# An antibody Fv against D,D-heptose 1,7-bisphosphate phosphatase

A phenylalanine projecting from a helix marked this site on D,D-heptose 1,7-bisphosphate phosphatase from Pseudomonadota. The starting Fv gathered aromatic heavy-chain (HC) residues around it, while the light chain (LC) met the neighboring loops and N-terminus.

Target: MKYRFIFTKRSENPIKAAFLDRDGVINIDHAYVGNRSNFEFIPGAIEGIRLLRDKGFVPVIVTNQSGIGRAKYSLHEFSELTFWMAGVLEASGAAIGALYFCPHHPTGAFAPYLKACTCRKPEPGMILAAAQDLNIDPAASVIIGDKCSDIEAGARAGVPRRILVKKDGTHPFPDCSTEHETADNLLSAAKLL

Starting design: VH: DVKLVESGGGLVKLGGSLKLSCAASGFTFSDYTMSWVRQTPEKRLELVATIYYHGRWEYHPDTMKGRFTISRDNAKNTLYLQMSSLKSEDTALYYCARGDKSSESIMDYWGQGTTLTVSS VL: DVVMTQTPLSLPVSLGDPASISCRSSQSFPSPRLKGYLHWYLQKPGQSPKLLIYKASDRFSGVPDKFSGSGSGTDFTLKISRVEAEDQGVYFCSQGIDFPHTFGGGTKLEIK

Predicted complex (target, then binder):
């Protein structure tokens, strides 16, 4: 999978990850957040990531970014945002191990990104790619997301702990029939672990 | 003036290893994304690797993944390419190129290149 | 990978005549922002490539206004209004829209 940024070396021994959605979990979901000017951390998100690290989880972002395929922002603009965000998190003791993103959409994207792929959540492709790349044991891992598609991607990838959070920490939970736990936000989810 | 000077090229046997260097001057090296681009004997240009300005992210085309490692030393204003498991198709002139401050796809200054020849 | 196809491969031109070089992408550039990742380079004989045009149409510092770039979608063009001896060399287009960034095969411009 070529749509990834890896910030940590592959471990010789299996590790546990916290798979995190970005929009609505780490940053406020302003729709099509592809530039620094539109990026705003949710209060407590950085502390939540730090707590996940303290509990032995490697944070790994897995995010649908159809804004790339819909030409709302470029791959370059998204890359610059990602490196800036990763730098802020590292400086705050909340470094992430990697970010995986899906630029595709089955109907609303231009040619290289117009397809029904295996990486767009609820498909598990980003989680499975991260597990292979970083030597992650999905069975020892957790996924935290604000949409049922996050929970379903985790389930399909064999992630047993799946925590549904409120979008931006404030919106009502979405309907989700896939087995999950709930928390108000990323920090509250991290405290359950 | 922006200057990029590649070195370390030479003749290497199949399966061998070689490390290229690029000395940069005339700009704040740590602010720029850097790339290695090679020119084949057929004169085709191919991206070899890109490293972001803080040195954390790197990209390699699939054909070179696992054989080549890009790195940088911002204190020494130097870009590196460690090559291993060399194949005959790796024979090329290797350029160091500076990415534009705002975009890694624009390569605004290129060095003169250093030649790698892989022999059987 | 995005394939950049250049035509012609060889372009003999009389001194003082105009020249036109085509670059076609295997993938569309559907918005003005995305053509900002289409660039042109000139490699003069015995030299390394030098940036000529970036963002499809913007001239790099020191590039004369006889060079102009245009295009959209899949089709892009570099024009030279009056060819001089120092314009000889190989012209390459490149794309930065998707990974990996790729180059066209080149167009060799020569004075005939």
């Amino acid at each position: 999978m070529k749509y990834r940024f890896i910030f940590t070396k592959r471990s010789e021994n299996p590790i546990k990850a916290a798979f995190l959605d970005r929009d609505g979990v780490i940053n406020i979901d302003h729709a099509y957040v592809g530039n620094r000017s539109n990026f705003e951390f949710i209060p407590g998100a950085i502390e939540g990531i730090r707590l996940l690290r303290d509990k032995g989880f490697v944070p790994v972002i897995v995010t649908n970014q159809s804004g790339i395929g819909r030409a709302k922002y470029s791959l370059h603009e998204f890359s610059e945002l990602t490196f800036w965000m990763a730098g802020v998190l590292e400086a705050s003791g909340a470094a992430i191990g990697a970010l995986y993103f899906c630029p595709h959409h089955p109907t609303g994207a231009f040619a290289p990104y117009l397809k029904a792929c295996t990486c767009r959540k609820p498909e598990p492709g980003m989680i499975l790619a991260a597990a292979q790349d970083l030597n992650i044991d999905p069975a020892a891992s957790v996924i935290i997301g604000d949409k049922c598609s996050d929970i379903e991607a985790g389930a399909r990838a064999g992630v047993p702990r799946r925590i549904l959070v409120k979008k931006d920490g404030t919106h009502p939970f979405p309907d989700c029939s896939t087995e999950h736990e709930t928390a108000d936000n990323l920090l509250s989810a991290a405290k359950l672990l | 003036d922006v200057k990029l000077v590649e070195s370390g090229g030479g003749l290497v046997k199949l399966g061998g290893s070689l490390k290229l260097s690029c000395a940069a001057s005339g700009f704040t090296f740590s602010d720029y994304t850097m790339s290695w681009v090679r020119q084949t004997p057929e004169k085709r240009l191919e991206l070899v690797a890109t490293i972001y300005y803080h040195g954390r992210w790197e990209y390699h085309p699939d054909t070179m993944k696992g054989r080549f490692t890009i790195s940088r030393d911002n204190a020494k204003n130097t870009l590196y390419l460690q090559m291993s498991s060399l194949k005959s198709e790796d024979t090329a002139l290797y350029y160091c190129a500076r990415g534009d401050k705002s975009s890694e796809s624009i390569m605004d200054y290129w060095g003169q290149g250093t030649t790698l020849t892989v022999s059987s | 990978d995005v394939v950049m196809t250049q035509t012609p491969l060889s372009l003999p031109v009389s001194l003082g005549d105009p020249a036109s070089i085509s670059c076609r992408s295997s993938q569309s550039f559907p918005s003005p922002r995305l053509k900002g990742y289409l660039h042109w380079y000139l490699q003069k004989p015995g030299q390394s490539p030098k940036l000529l045009i970036y963002k499809a149409s913007d001239r790099f510092s020191g590039v004369p206004d006889k060079f102009s770039g245009s295009g959209s979608g899949t089709d892009f063009t570099l024009k030279i209004s009056r060819v001089e001896a120092e314009d000889q060399g190989v012209y390459f287009c490149s794309q930065g829209i998707d990974f990996p960034h790729t180059f066209g095969g080149g167009t060799k411009l020569e004075i005939k």

All structures and binding effects here were computational predictions, not measurements. Numbering is sequential along each chain, and the parent is the best design at that point.

## LC Arg33→Trp/Leu34→Ser/Asp98→Glu

This candidate ranked far worse, and the model could not place it reliably. In the parent, LC Arg33 formed a salt bridge with target Glu77 and hydrogen-bonded to the Ala71 backbone, while LC Leu34 lay against target Ser74 and Phe110. LC Asp98 paired with target Lys2 and hydrogen-bonded to Tyr3 and Tyr113. Losing charge, shedding bulk or lengthening the acid could each have hurt.

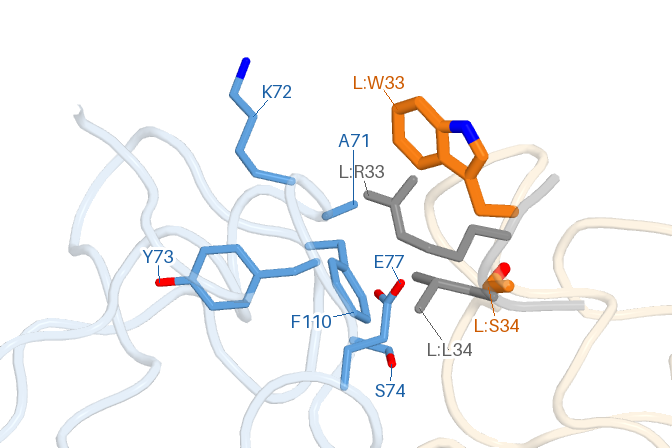
LC Arg33→Trp/Leu34→Ser on the parent's pose near target Glu77 and Phe110, with old side chains gray, new ones orange and target residues blue. In every panel, a dashed line is a polar contact in that particular model; only those that persist from model to model count as bonds in the text.

## LC Pro30→His/Arg33→Ser

The pair was expected to reduce affinity sharply and gave no dependable pose. LC Pro30 had rested on target Phe110, and proline probably also constrained CDR-L1. Serine at LC 33 could not supply a charge for target Glu77.

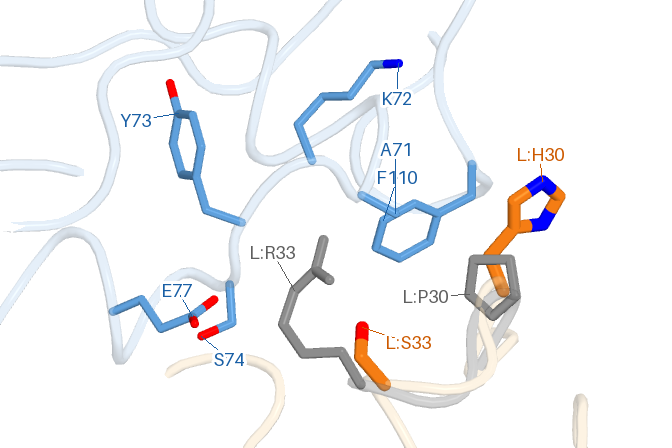
LC Pro30→His/Arg33→Ser on the parent's pose near target Glu77 and Phe110.

## LC Gln27→His/Ser31→Leu

Predicted affinity was essentially unchanged, and the parent stayed. LC His27 lay against target Ala111 and Pro112, as glutamine had. LC Leu31 reached target Ala71, where serine had made no consistent contact, but LC Leu34 left target Ser74. Gain and loss may have canceled.

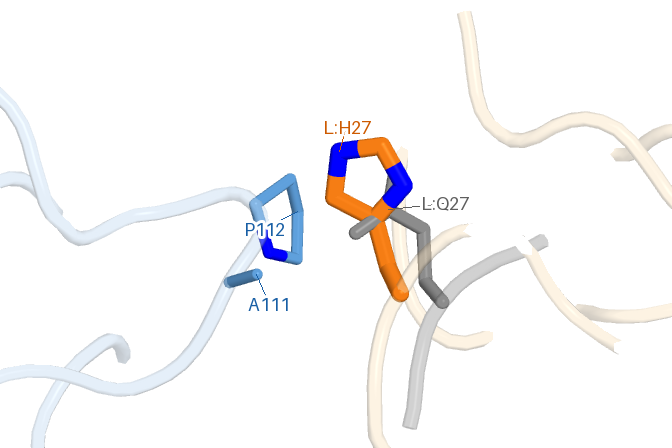
LC Gln27→His beside target Ala111 and Pro112.

## LC Pro30→Leu/Ser31→Tyr/Arg33→Leu

By the model, this candidate was far less likely to bind, and its placement was uncertain. It replaced the proline against target Phe110, added a ring at noncontacting LC 31 and put a hydrocarbon opposite target Glu77. Extra hydrophobic surface apparently could not compensate.

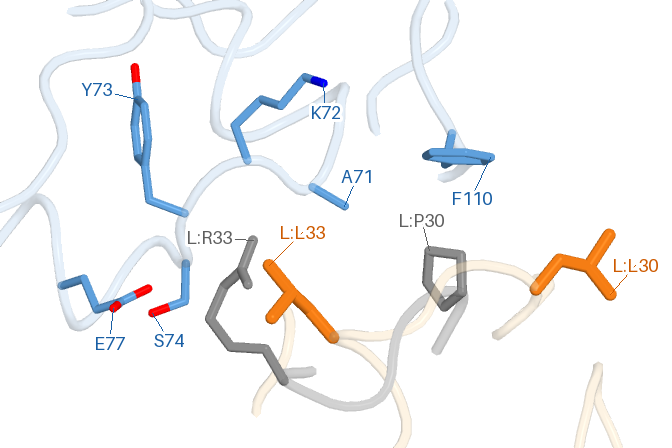
LC Pro30→Leu/Arg33→Leu near target Glu77 and Phe110.

## HC Ser102→Arg/LC Pro30→Thr

These mutations were predicted to destabilize the complex severely, leaving no trustworthy pose. HC Ser102 had hydrogen-bonded to target His76 through its backbone, so that contact did not explain a side-chain preference. Arginine's bulk or the loss of proline at target Phe110 may have been responsible.

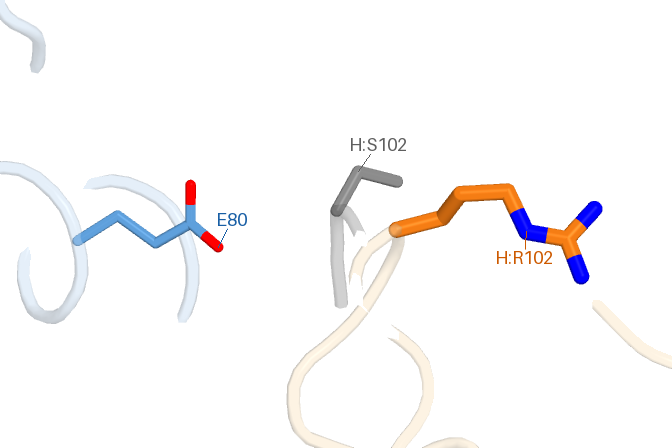
HC Ser102→Arg near target Glu80.

## HC Glu104→Tyr/LC Ile97→Phe

This candidate ranked better and became the parent. HC Glu104 had hydrogen-bonded to target His76. Tyrosine instead lay along target His76, Ser79 and Phe83 and hydrogen-bonded to Ser79, a ring and hydroxyl suiting this mixed aromatic and polar surface.

LC Ile97 had contacted target Phe110 and made a backbone hydrogen bond to Tyr113, whereas phenylalanine only grazed Leu75 and Tyr113. The contacts pointed toward the tyrosine as the benefit, although neither mutation was tested alone.

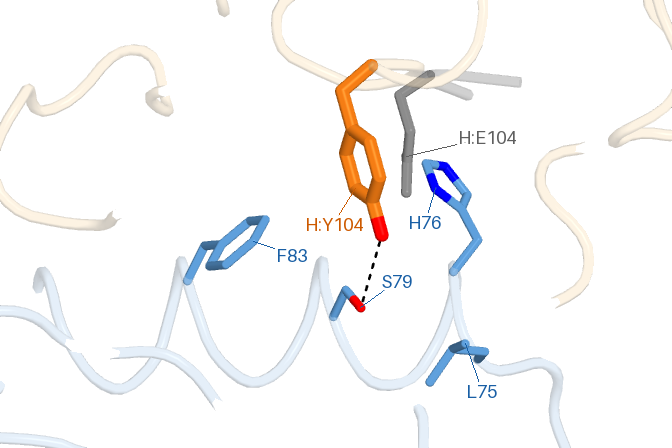
HC Glu104→Tyr with target Leu75, His76, Ser79 and Phe83.

## HC His54→Tyr/LC Arg33→Lys

The ranking hardly moved, so neither mutation was adopted. HC His54 had brushed target Phe83, and tyrosine made only glancing contact with Phe7, Phe83, Gly87 and Glu90. LC Lys33 lost arginine's contact with target Tyr73 but kept the Glu77 salt bridge, suggesting that either positive side chain could serve.

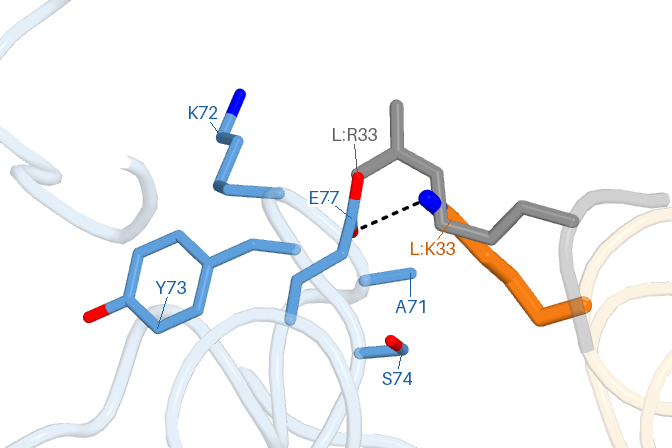
LC Arg33→Lys near target Tyr73 and Glu77.

## HC Ser103→Pro/LC Phe99→Tyr

This was expected to be a much weaker binder, with no reliable pose. HC Ser103 had only skimmed target His76, but proline could have distorted CDR-H3. LC Phe99 had nestled against target Lys2, Phe5 and Leu75, its backbone hydrogen-bonded to Lys2. A hydroxyl may have fitted poorly in that largely nonpolar space.

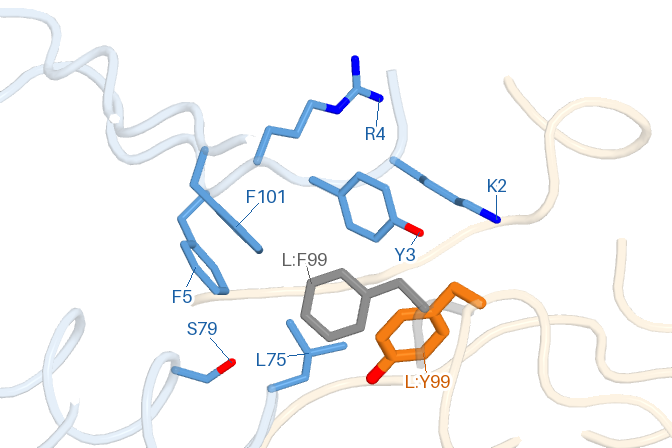
LC Phe99→Tyr among target Lys2, Phe5 and Leu75.

## HC Ser103→Gly/LC Asp98→Asn

The candidate ranked far below the parent, and its binding position was unresolved. Asparagine preserved the size of LC Asp98 but removed the charge facing target Lys2 and changed the hydrogen bonding available to Tyr3 and Tyr113. Glycine may also have loosened CDR-H3.

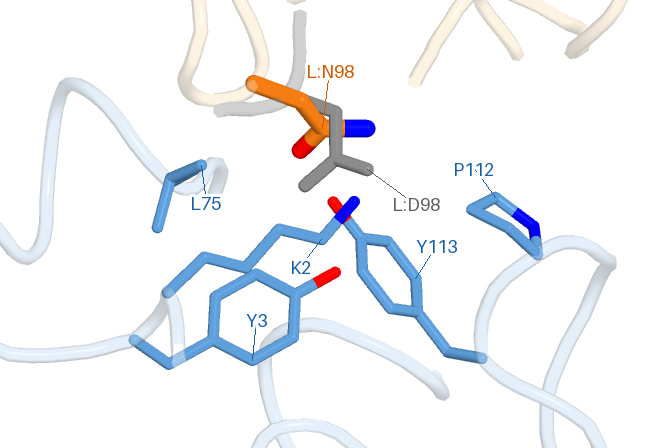
LC Asp98→Asn on the parent's pose near target Lys2, Tyr3 and Tyr113.

## HC Arg56→Trp/LC Asp98→Phe

A large drop in affinity was predicted, with no settled pose. The parent's HC Arg56 formed a salt bridge with target Glu90, and its LC Asp98 with target Lys2. Neutral rings could reproduce neither pairing, which plausibly explained the drop.

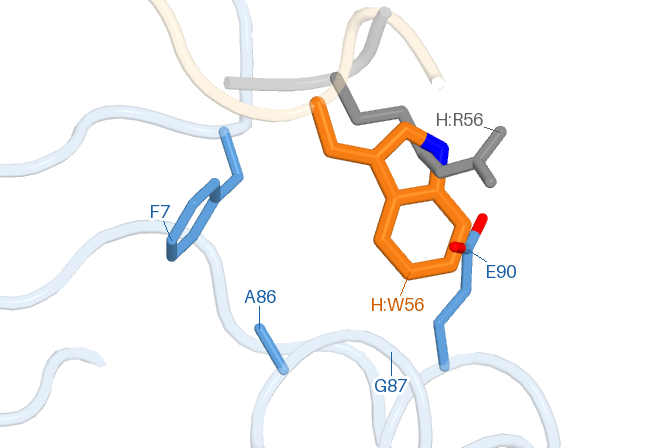
HC Arg56→Trp on the parent's pose near target Phe7 and Glu90.

## LC Pro30→His/Phe99→Val

This pair ranked far worse, although it retained a pose. LC His30 still met target Phe110. LC Val99 kept the backbone hydrogen bond and the packing against target Lys2 and Leu75, but exchanged Phe5 for Tyr3. HC Tyr104 also lost its bond to target Ser79, and LC Leu34 left Ser74. The smaller side chain or altered loop may have shifted the whole interface.

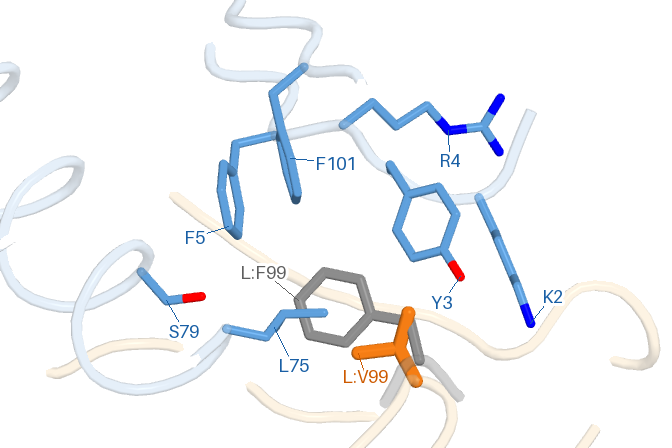
LC Phe99→Val near target Tyr3, Phe5 and Leu75.

## HC Tyr53→Glu/Glu58→Arg/LC Asp98→Ile

The model judged this candidate much less likely to bind and found no convincing placement. HC Tyr53 and Glu58 had only grazed target Phe83 and Ile6, respectively. Isoleucine at LC 98 removed the carboxylate serving target Lys2, Tyr3 and Tyr113, a likelier cause, though the HC charge changes could have contributed.

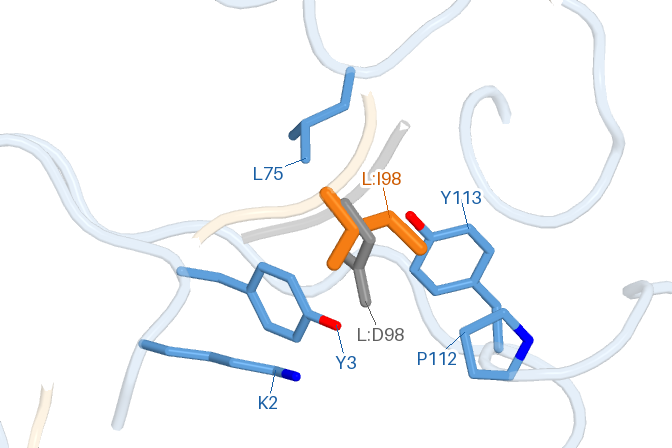
LC Asp98→Ile on the parent's pose near target Lys2, Tyr3 and Tyr113.

## LC Arg33→Lys/Leu34→Tyr/Tyr37→Gln

These mutations were expected to enhance affinity and were carried forward. LC Lys33 again kept the salt bridge to target Glu77 without the Tyr73 contact. LC Tyr34 covered target Ser74, as leucine had, and added a hydrogen bond to the Leu75 backbone. LC Gln37 stayed against target His76 but gave up tyrosine's packing and hydrogen bond with Ser74.

Elsewhere, LC Phe29 gained contact with target Tyr113, while HC Ser102 and Tyr104 lost their bond and packing, respectively, with His76. The new backbone bond and a resettled CDR-L1 may have outweighed the losses, but no single mutation could be credited.

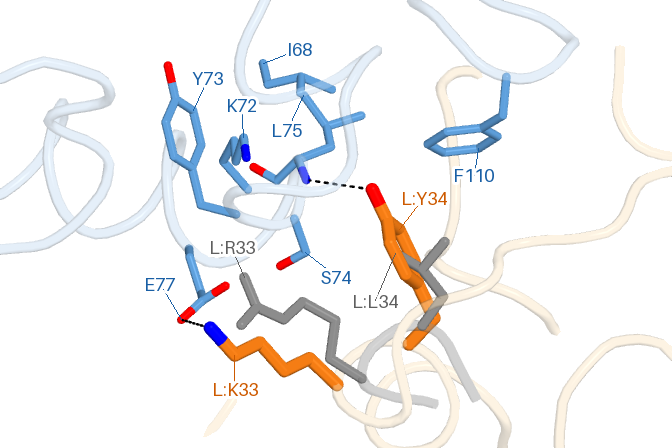
LC Arg33→Lys/Leu34→Tyr near target Ser74, Leu75 and Glu77.

## LC Phe97→Leu/Asp98→Asn

The complex was predicted to be greatly destabilized, and no firm pose emerged. LC Phe97 had made only marginal contact with target Leu75 and Tyr113. In this parent, LC Asp98 no longer paired with target Lys2 but still hydrogen-bonded to Tyr3 and Tyr113. An amide may have accepted those bonds less well than a carboxylate.

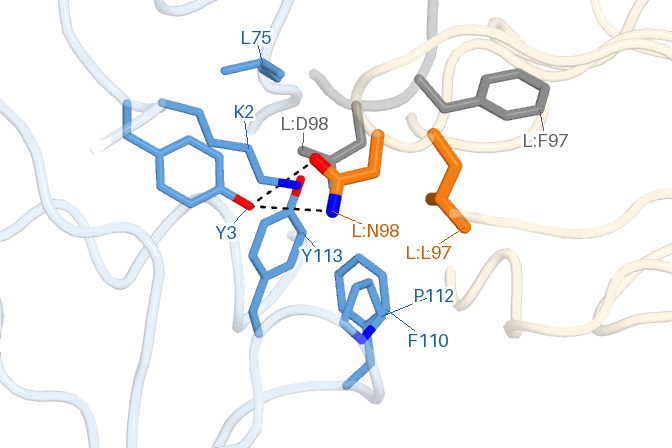
LC Phe97→Leu/Asp98→Asn near target Leu75, Tyr3 and Tyr113.

## LC Phe29→Gly/Asp98→Glu

This candidate was expected to be a far weaker binder and could not be positioned with confidence. Glycine removed the ring lying against target Phe110, Pro112 and Tyr113. Glutamate kept the charge at LC 98, but its extra length may have misaligned the bonds to target Tyr3 and Tyr113.

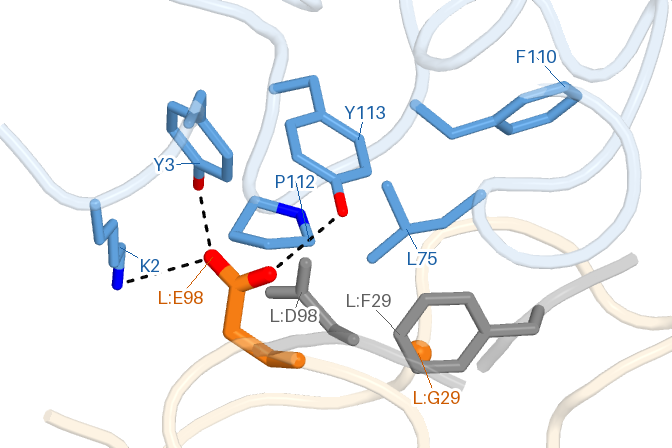
LC Phe29→Gly/Asp98→Glu near target Tyr3, Phe110, Pro112 and Tyr113.

## The resulting design

The best design carried HC Glu104→Tyr and LC Arg33→Lys/Leu34→Tyr/Tyr37→Gln/Ile97→Phe. It ranked far better than the start, with a confidently predicted interface.

Final design: VH: DVKLVESGGGLVKLGGSLKLSCAASGFTFSDYTMSWVRQTPEKRLELVATIYYHGRWEYHPDTMKGRFTISRDNAKNTLYLQMSSLKSEDTALYYCARGDKSSYSIMDYWGQGTTLTVSS VL: DVVMTQTPLSLPVSLGDPASISCRSSQSFPSPKYKGQLHWYLQKPGQSPKLLIYKASDRFSGVPDKFSGSGSGTDFTLKISRVEAEDQGVYFCSQGFDFPHTFGGGTKLEIK

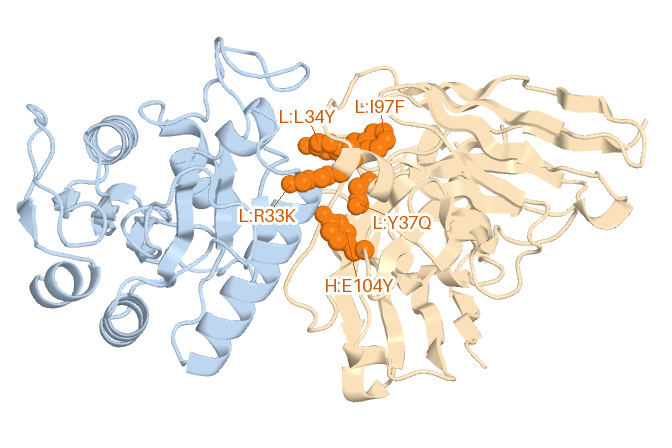
The whole final complex, with the target pale blue, the binder pale orange and side chains differing from the start as orange spheres.

## What this target wants

The predictions favored aromatic coverage of target Phe83 by HC Tyr52, Trp57 and Tyr104, the last also hydrogen-bonding to target Ser79. On the LC, they favored Phe99 against target Phe5 and Leu75, Phe29 and Pro30 against the Phe110 loop, and Tyr34 reaching the Leu75 backbone, with Gln37 against His76.

The favored polar anchors were arginine or lysine at LC 33 for target Glu77, HC Arg56 for target Glu90, and the short acid LC Asp98 between target Tyr3 and Tyr113.

Every candidate that replaced LC Pro30, Asp98 or Phe99, or neutralized LC 33, ranked far worse. Each carried other mutations, so these remain inferred constraints, but the predictions favored avoiding such changes. LC 27 and HC 54 appeared more tolerant.